User: The target is the putative HNH nuclease YajD from Macrococcus.

Target sequence: MSFFIGVIRVALYNQCAKTMCRELVEKPHKYCEKHRKDTTEREYNKNRYKYSKEYLAFYNSAIWRKKRNKIKRRDNYQCQRCKCNGIITVGTVVDHIIPTKVNWDKRLDDDNLQLLCQSCHNVKTREDEKKYKI

Starting minibinder: MEEFLKWLAENDITPEDGLRFLLNLIKYFKRLAKEEPDLKEEYEKEAKQFTEAYKEYVKRYRAMKAAQ

Co-folded model of the target and the binder:
Amino acid sequence: MSFFIGVIRVALYNQCAKTMCRELVEKPHKYCEKHRKDTTEREYNKNRYKYSKEYLAFYNSAIWRKKRNKIKRRDNYQCQRCKCNGIITVGTVVDHIIPTKVNWDKRLDDDNLQLLCQSCHNVKTREDEKKYKI
Amino acid sequence: MEEFLKWLAENDITPEDGLRFLLNLIKYFKRLAKEEPDLKEEYEKEAKQFTEAYKEYVKRYRAMKAAQ
Repeated sequence: MSFFIGVIRVALYNQCAKTMCRELVEKPHKYCEKHRKDTTEREYNKNRYKYSKEYLAFYNSAIWRKKRNKIKRRDNYQCQRCKCNGIITVGTVVDHIIPTKVNWDKRLDDDNLQLLCQSCHNVKTREDEKKYKI
Repeated sequence: MEEFLKWLAENDITPEDGLRFLLNLIKYFKRLAKEEPDLKEEYEKEAKQFTEAYKEYVKRYRAMKAAQ
């Protein structure tokens, strides 16, 4: 199979490294945008970017803000872990009992939401990382 | 609010801790009103409601101490 490279401006462009592709790409890229998903490193980075973008969009959403404020009122603005220990602390973080990374479909379920202070949230986050390997 | 005051009494929370919680909560709502201006009116309403709860708690505490 021959690679027929059309006229290329050598100083500024590479030819896409995909077999039989004739697209020119600006250096230092090795693949055109169409074929960048064919690299393992590119696919890994693309998936990480897409994943974080979806989570950012959710946490910035009006529906999440409305739910968050509902849960704060439901929990009487008290940290629920502190409350269970007989300690009264203002809660400031609405926590997913089952993390969104573990079960996305429960992200808006009232039963999966609790108000925590920052300290208890940090502790719970570390517990979740160990429990769910996330 | 009445459930909160009941919880304080049932859980041996000192009046000082209860008052501190209410003051911290009022402060928190005032901060939220600045941070989320599209919800400013709602947060200011909450701050006002907890200010009234603070006043009622102080009133009940003073009445209880006077009865002792």

Model: Every structure and effect described here comes from a computed prediction of the interface, not from measurement.

User: What happens with F4->I, E36->R and E42->I in the binder?

Model: F4 rests against target Q78 and I88, while E36 and E42 form salt bridges with target R68 and R73, respectively. The variant is predicted to bind far worse, with no reliable placement. Losing two acids beside arginines may hurt, as may shrinking F4.

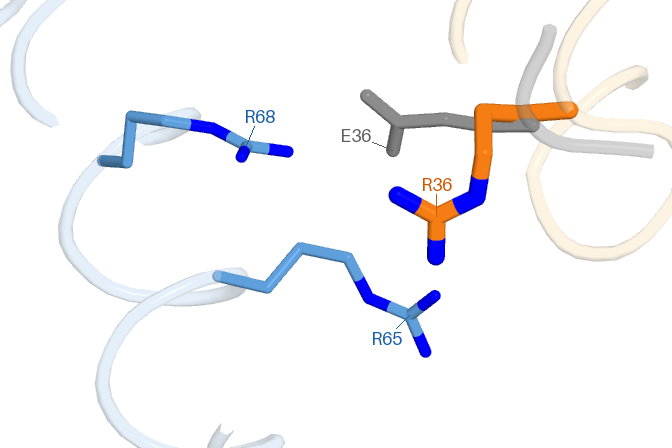
E36->R overlaid on the earlier pose near target R65 and R68, with the old side chain gray, the new orange and target residues blue. Dashes in these pictures mark polar contacts in a single prediction; the discussion ignores those that don't recur across predictions.

User: How about Y28->F with L39->E?

Model: Y28 hydrogen-bonds to target K72 and touches V90 and T92; L39 lies against target R65. This pair underperforms in silico. F28 keeps only T92, and E39 pairs with R65 as binder D38 loses that partner, so the new salt bridge may merely replace an old one.

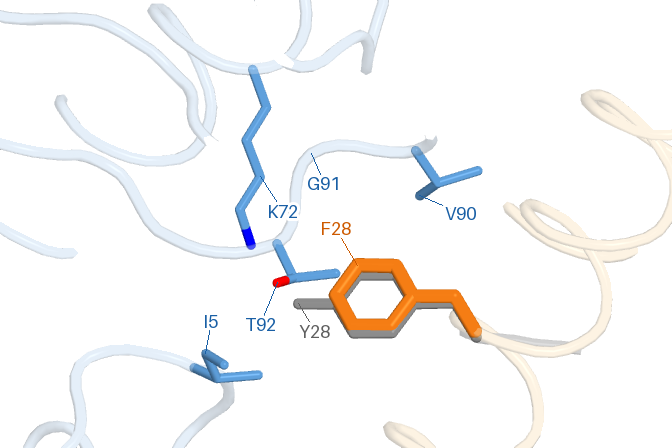
Y28->F overlaid on the new pose near target K72, V90 and T92.

User: And F4->Y with F21->V?

Model: Both rings contact target Q78 and I88, and F21, on helix 2, also reaches T89 and V90. Predicted binding is far worse, and the pose is uncertain. Valine may be too small to cover this patch, though the hydroxyl added at position 4 could also matter.

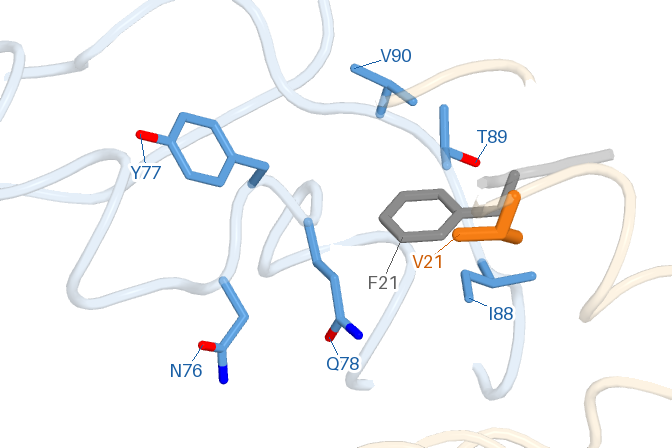
F21->V overlaid on the earlier pose near target Q78, I88, T89 and V90.

User: What about F4->I with L25->M?

Model: F4, on helix 1, meets target Q78 and I88; L25, on helix 2, meets target Y77 and V90. The variant badly underperforms in silico and has no dependable pose. Both replacements are hydrophobic, which suggests that shape matters too.

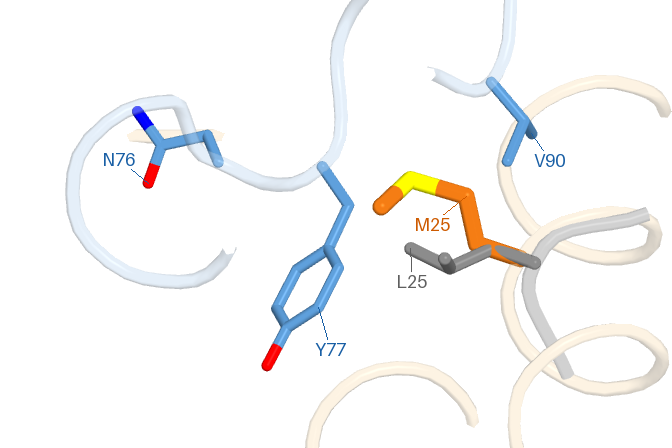
L25->M overlaid on the earlier pose near target Y77 and V90.

User: What does Y28->F do alongside R60->E?

Model: Y28 bonds to target K72 and touches V90 and T92, while R60, on helix 3, has no lasting contact. The variant is predicted to bind worse. F28 retains V90 and T92 but loses the hydrogen bond, and binder D38 loses its bridge to target R65. Neither change can be blamed alone.

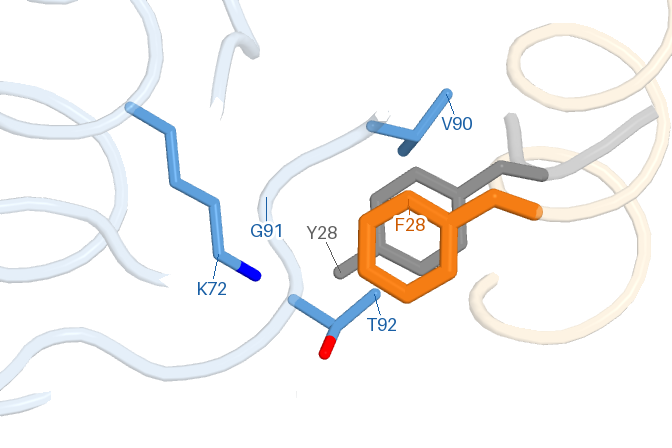
Y28->F beside target K72, V90 and T92.

User: And L8->I with Y43->F?

Model: L8 grazes target I88, and Y43 hydrogen-bonds to target N69. Predicted binding is about the same, so the starting design remains the baseline. I8 makes no regular contact and F43 only brushes N69, suggesting that this hydrogen bond contributes little.

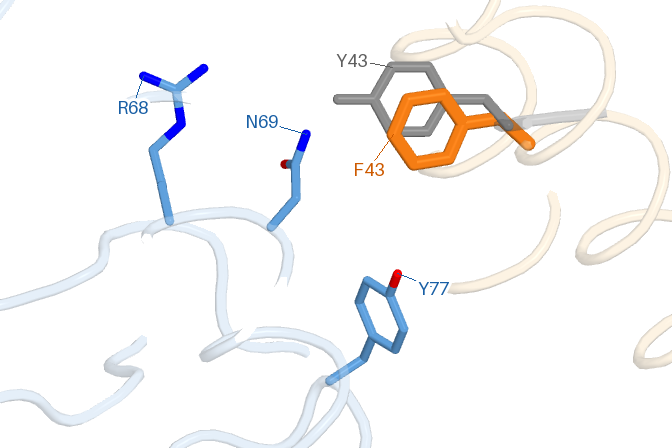
Y43->F beside target R68, N69 and Y77.

User: How do D12->N and F50->Y fare?

Model: D12, in a loop, has no stable contact; F50, on helix 3, leans on target Y77. This variant is predicted to bind better and becomes the baseline. N12 still has no partner and Y50 only skims Y77, so the contacts do not explain the gain.

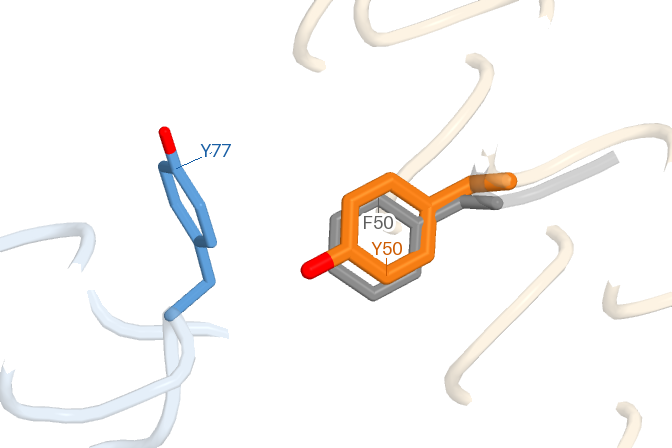
F50->Y beside target Y77.

User: What of F21->D, Y28->K and L39->F?

Model: F21 covers target Q78 and I88 through V90, Y28 engages target K72, V90 and T92, and L39 brushes target R65 and N69. In silico the variant underperforms severely, with no trustworthy pose. An acid on a largely nonpolar patch and a lysine near K72 are both plausible causes.

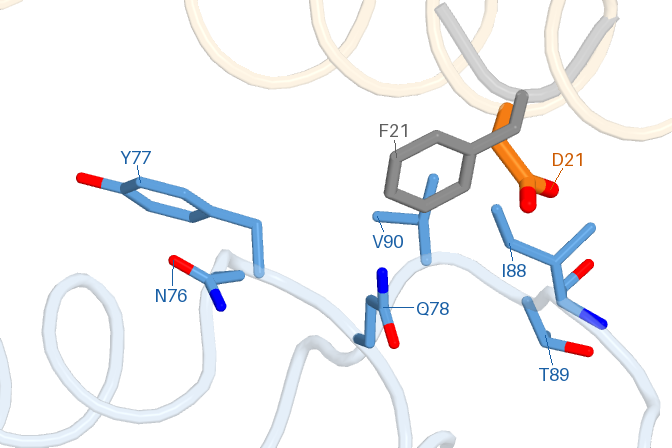
F21->D overlaid on the earlier pose near target Q78, I88 and V90.

User: And V58->A with A63->E?

Model: Neither of these helix 3 residues consistently touches the target. The prediction is essentially unchanged, and the baseline stays. Their replacements also lie outside the interface, which probably explains the tolerance.

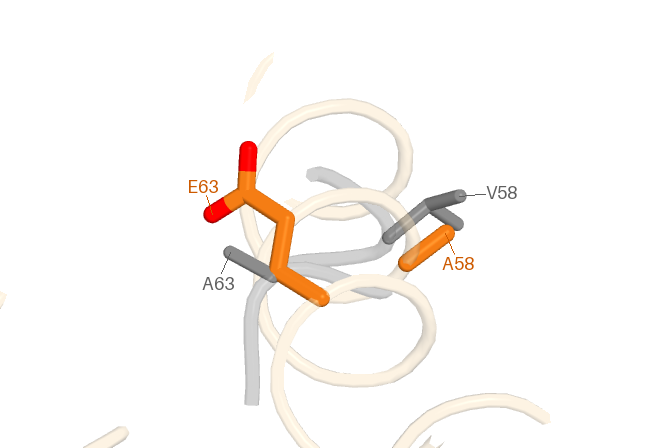
V58->A and A63->E, with no target residue close enough to draw.

User: What happens with D17->E and F21->L?

Model: D17 grazes target I88, while F21 sits on target Q78, I88, T89 and V90. The pair is predicted to bind far worse and cannot be placed reliably. Leucine may lack the broad face this patch needs, though the longer acid could contribute.

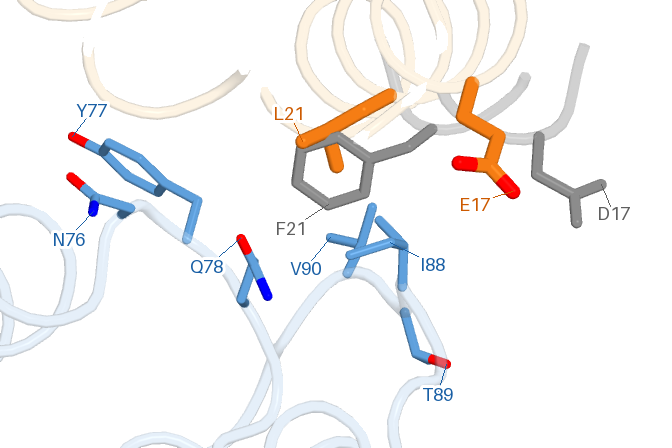
F21->L and D17->E near target Q78, I88, T89 and V90.

User: How about E36->D with Y50->D?

Model: In the baseline, loop residue E36 bridges to target R65 and R68, and Y50 lightly touches target Y77. This variant underperforms in silico. D36 only grazes R65, and D50 has no lasting contact. Aspartate keeps glutamate's charge but seems too short to maintain the bridges.

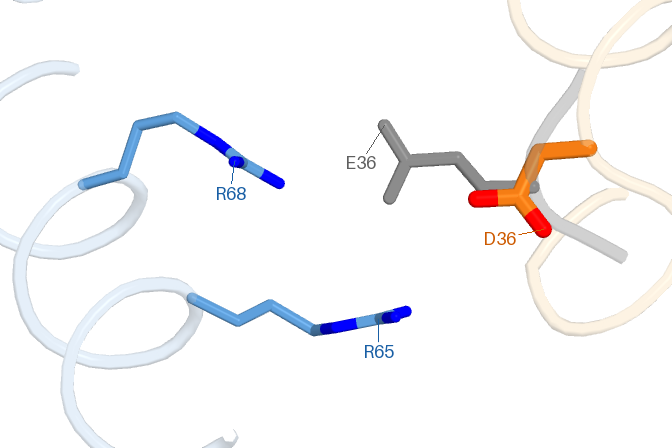
E36->D beside target R65 and R68.

User: And N24->E with F29->V?

Model: Both sit on helix 2, N24 brushing target V90 and F29 resting on target Y77. The variant outperforms the baseline in silico and replaces it. The new residues keep those contacts. Elsewhere, binder Y28 gains Y77, binder L25 loses V90, and binder E46 forms a salt bridge with target R73. The benefit may therefore be indirect.

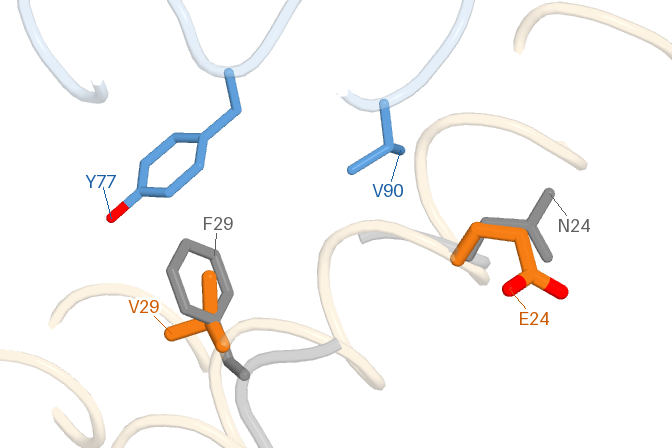
F29->V and N24->E beside target Y77 and V90.

User: What do L25->M, L32->F and Y43->F do?

Model: L25 lies against target Y77, L32 grazes target K72, and Y43 hydrogen-bonds to target N69. Predicted binding is worse. M25 keeps Y77, F32 presses on K72 and Y77, and F43 touches N69 without the bond. Binder E24 and E46 also gain packing, so added contact alone does not appear to ensure a better fit.

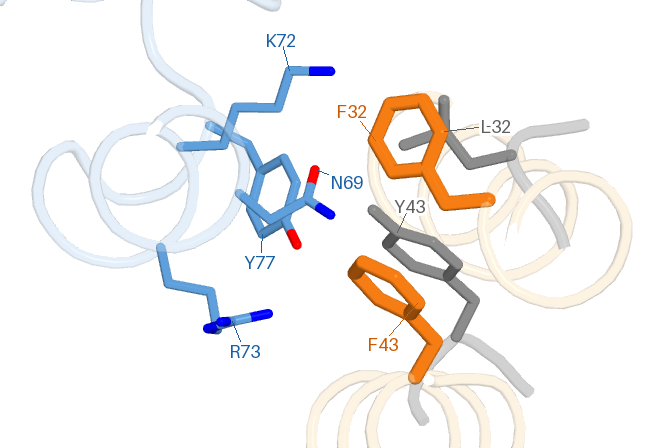
Y43->F and L32->F near target N69, K72, R73 and Y77.

User: What about D38->N with E42->Y?

Model: D38 forms a salt bridge with target R65, and E42 with target R73. The variant is predicted to bind far worse. The pose shifts, neither new residue holds a contact, and binder E46 loses its bridge to R73. Charge pairing probably helps position this end of the binder.

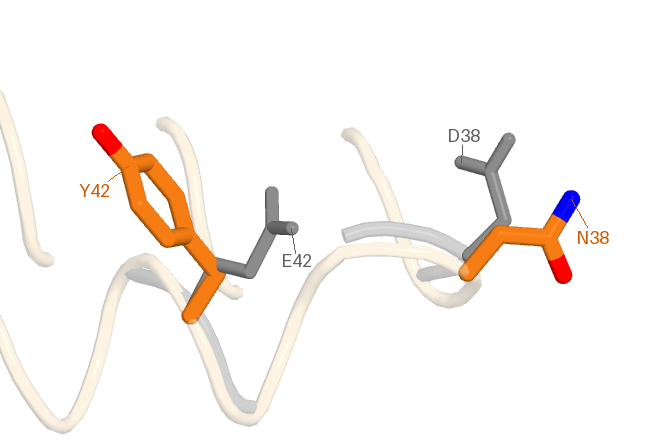
E42->Y and D38->N overlaid on the new pose, with no target residue close enough to draw.

User: And D17->Y, Y28->Q and V29->L?

Model: D17 skims target I88, Y28 bonds to target K72 while touching Y77, V90 and T92, and V29 meets target Y77. The trio underperforms by a wide margin in silico. Y17 and L29 keep similar contacts, but Q28 merely brushes T92. Losing the ring is a likely cause, despite extra packing by binder E24 and Y43.

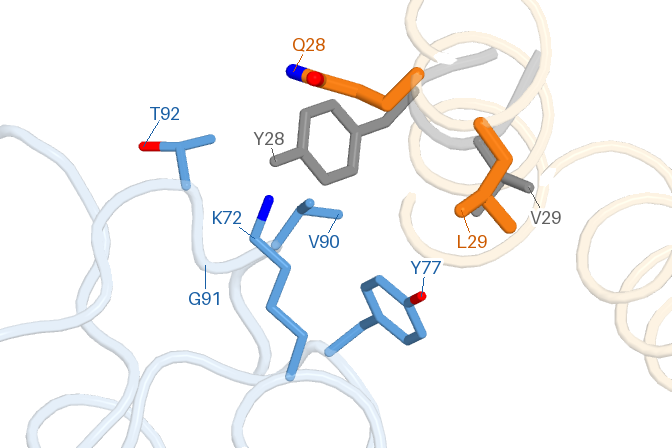
Y28->Q and V29->L near target K72, Y77, V90 and T92.

User: How do G18->V, V29->F and R31->E fare?

Model: Of these helix 2 residues, only V29 has a regular partner, target Y77. The variant is predicted to bind better and is the new baseline. The restored F29 meets Y77, while V18 and E31 stay off the interface. Binder F4, L25 and E36 gain contacts with target Q78, V90 and R65, respectively; binder Y28 loses Y77 and V90, and binder Y43 its bond to target N69. A subtle reseating may be responsible, but no single change earns the credit.

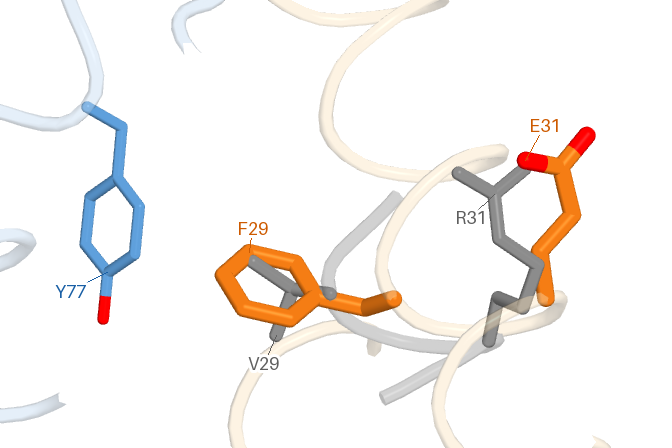
V29->F and R31->E, with target Y77.

User: What happens with L25->N and E46->Q?

Model: L25 nestles against target Y77 and V90, and E46 just reaches Y77. Predicted binding is far worse, with no credible pose. A polar amide probably suits this hydrophobic spot poorly, and removing an acid near the target's arginines may add to the cost.

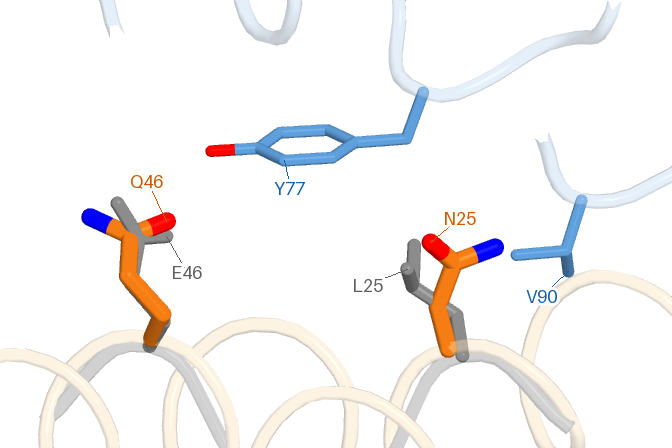
L25->N and E46->Q overlaid on the earlier pose near target Y77 and V90.

User: And Y28->F with A47->E?

Model: Y28 now hydrogen-bonds to target K72 and the backbone of T92, and also lies against T92; A47, on helix 3, has no stable contact. The pair outperforms in silico and becomes the baseline. F28 keeps only the T92 packing, and E47 has no partner. Binder W7, E36 and E46 gain packing with target Q78, R65 and R73, respectively, while binder D38 and L39 lose R65, and binder Y43 loses a bond to target R68. Since Y28->F also appears in variants that underperform, the gain may depend on E47 or the altered background.

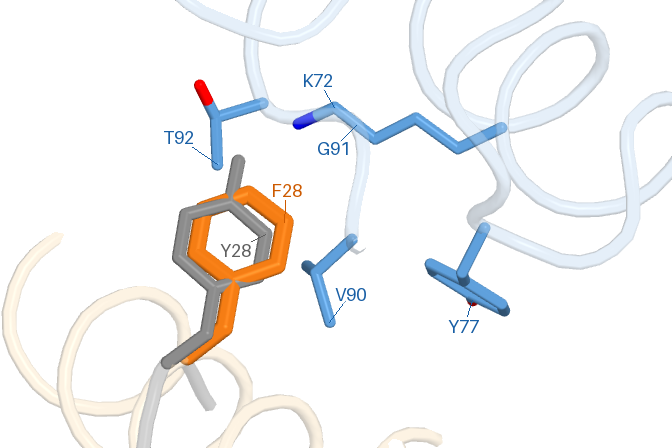
Y28->F near target K72, Y77, V90 and T92.

User: What about W7->D, Y43->H and Y50->L?

Model: W7, on helix 1, spans target Q78, K83, G86 and I88. Y43 grazes target N69, and Y50 bonds to target N76 and rests on N76 and Y77. The variant is predicted to bind far worse and has no reliable placement. Trading tryptophan's broad ring for a small acid is probably costly, as may be losing the Y50 bond.

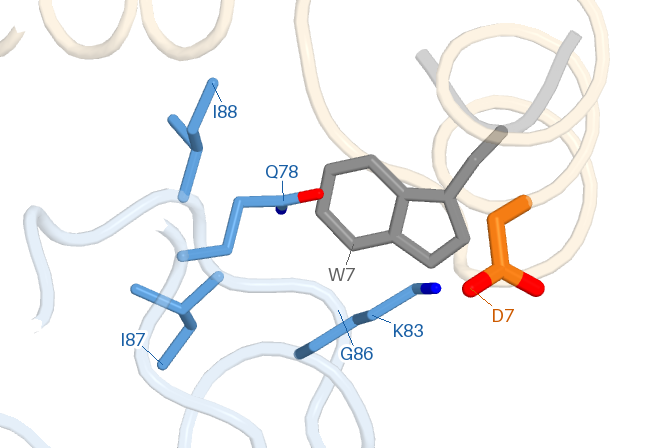
W7->D overlaid on the earlier pose near target Q78, K83, G86 and I88.

User: Which design is best overall?

Model: It is the baseline carrying D12->N, G18->V, N24->E, Y28->F, R31->E, A47->E and F50->Y, with F29 restored. It is predicted to bind far better than the start, with a confidently modelled interface.

Final sequence: MEEFLKWLAENNITPEDVLRFLLELIKFFKELAKEEPDLKEEYEKEEKQYTEAYKEYVKRYRAMKAAQ

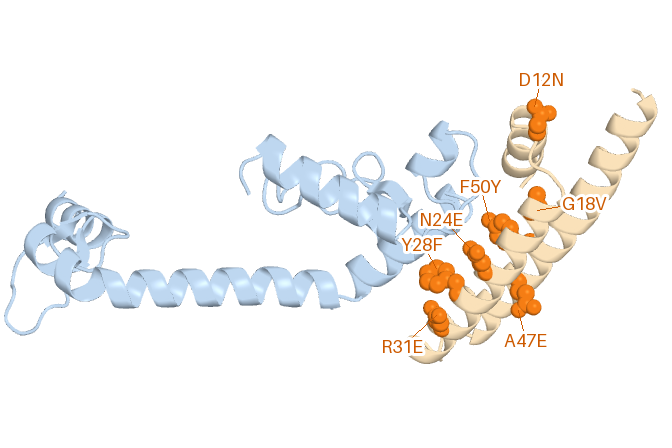
The final complex, with the target pale blue, the binder pale orange and side chains that differ from the start as orange spheres.

User: What does this target want from a binder?

Model: The predictions favor a hydrophobic, aromatic face flanked by acids, although every variant combines changes, so individual roles are inferred. Binder F4, W7 and F21 cover target Q78 and I88, with binder I13 also on I88. Binder L25 meets target Y77 and V90. A ring at binder position 28 rests on target T92, with or without its hydroxyl depending on context. Position 29 accepts phenylalanine or valine against target Y77, and binder Y50 adds a hydrogen bond to target N76.

Along the target's basic helix, the predictions favor glutamates: binder E36 for target R65 and R68, and binder E42 and E46 for target R73. They disfavor shortening, neutralizing or reversing those acids, removing the rings at 4, 7, 21 or 28, and replacing L25 with methionine or asparagine.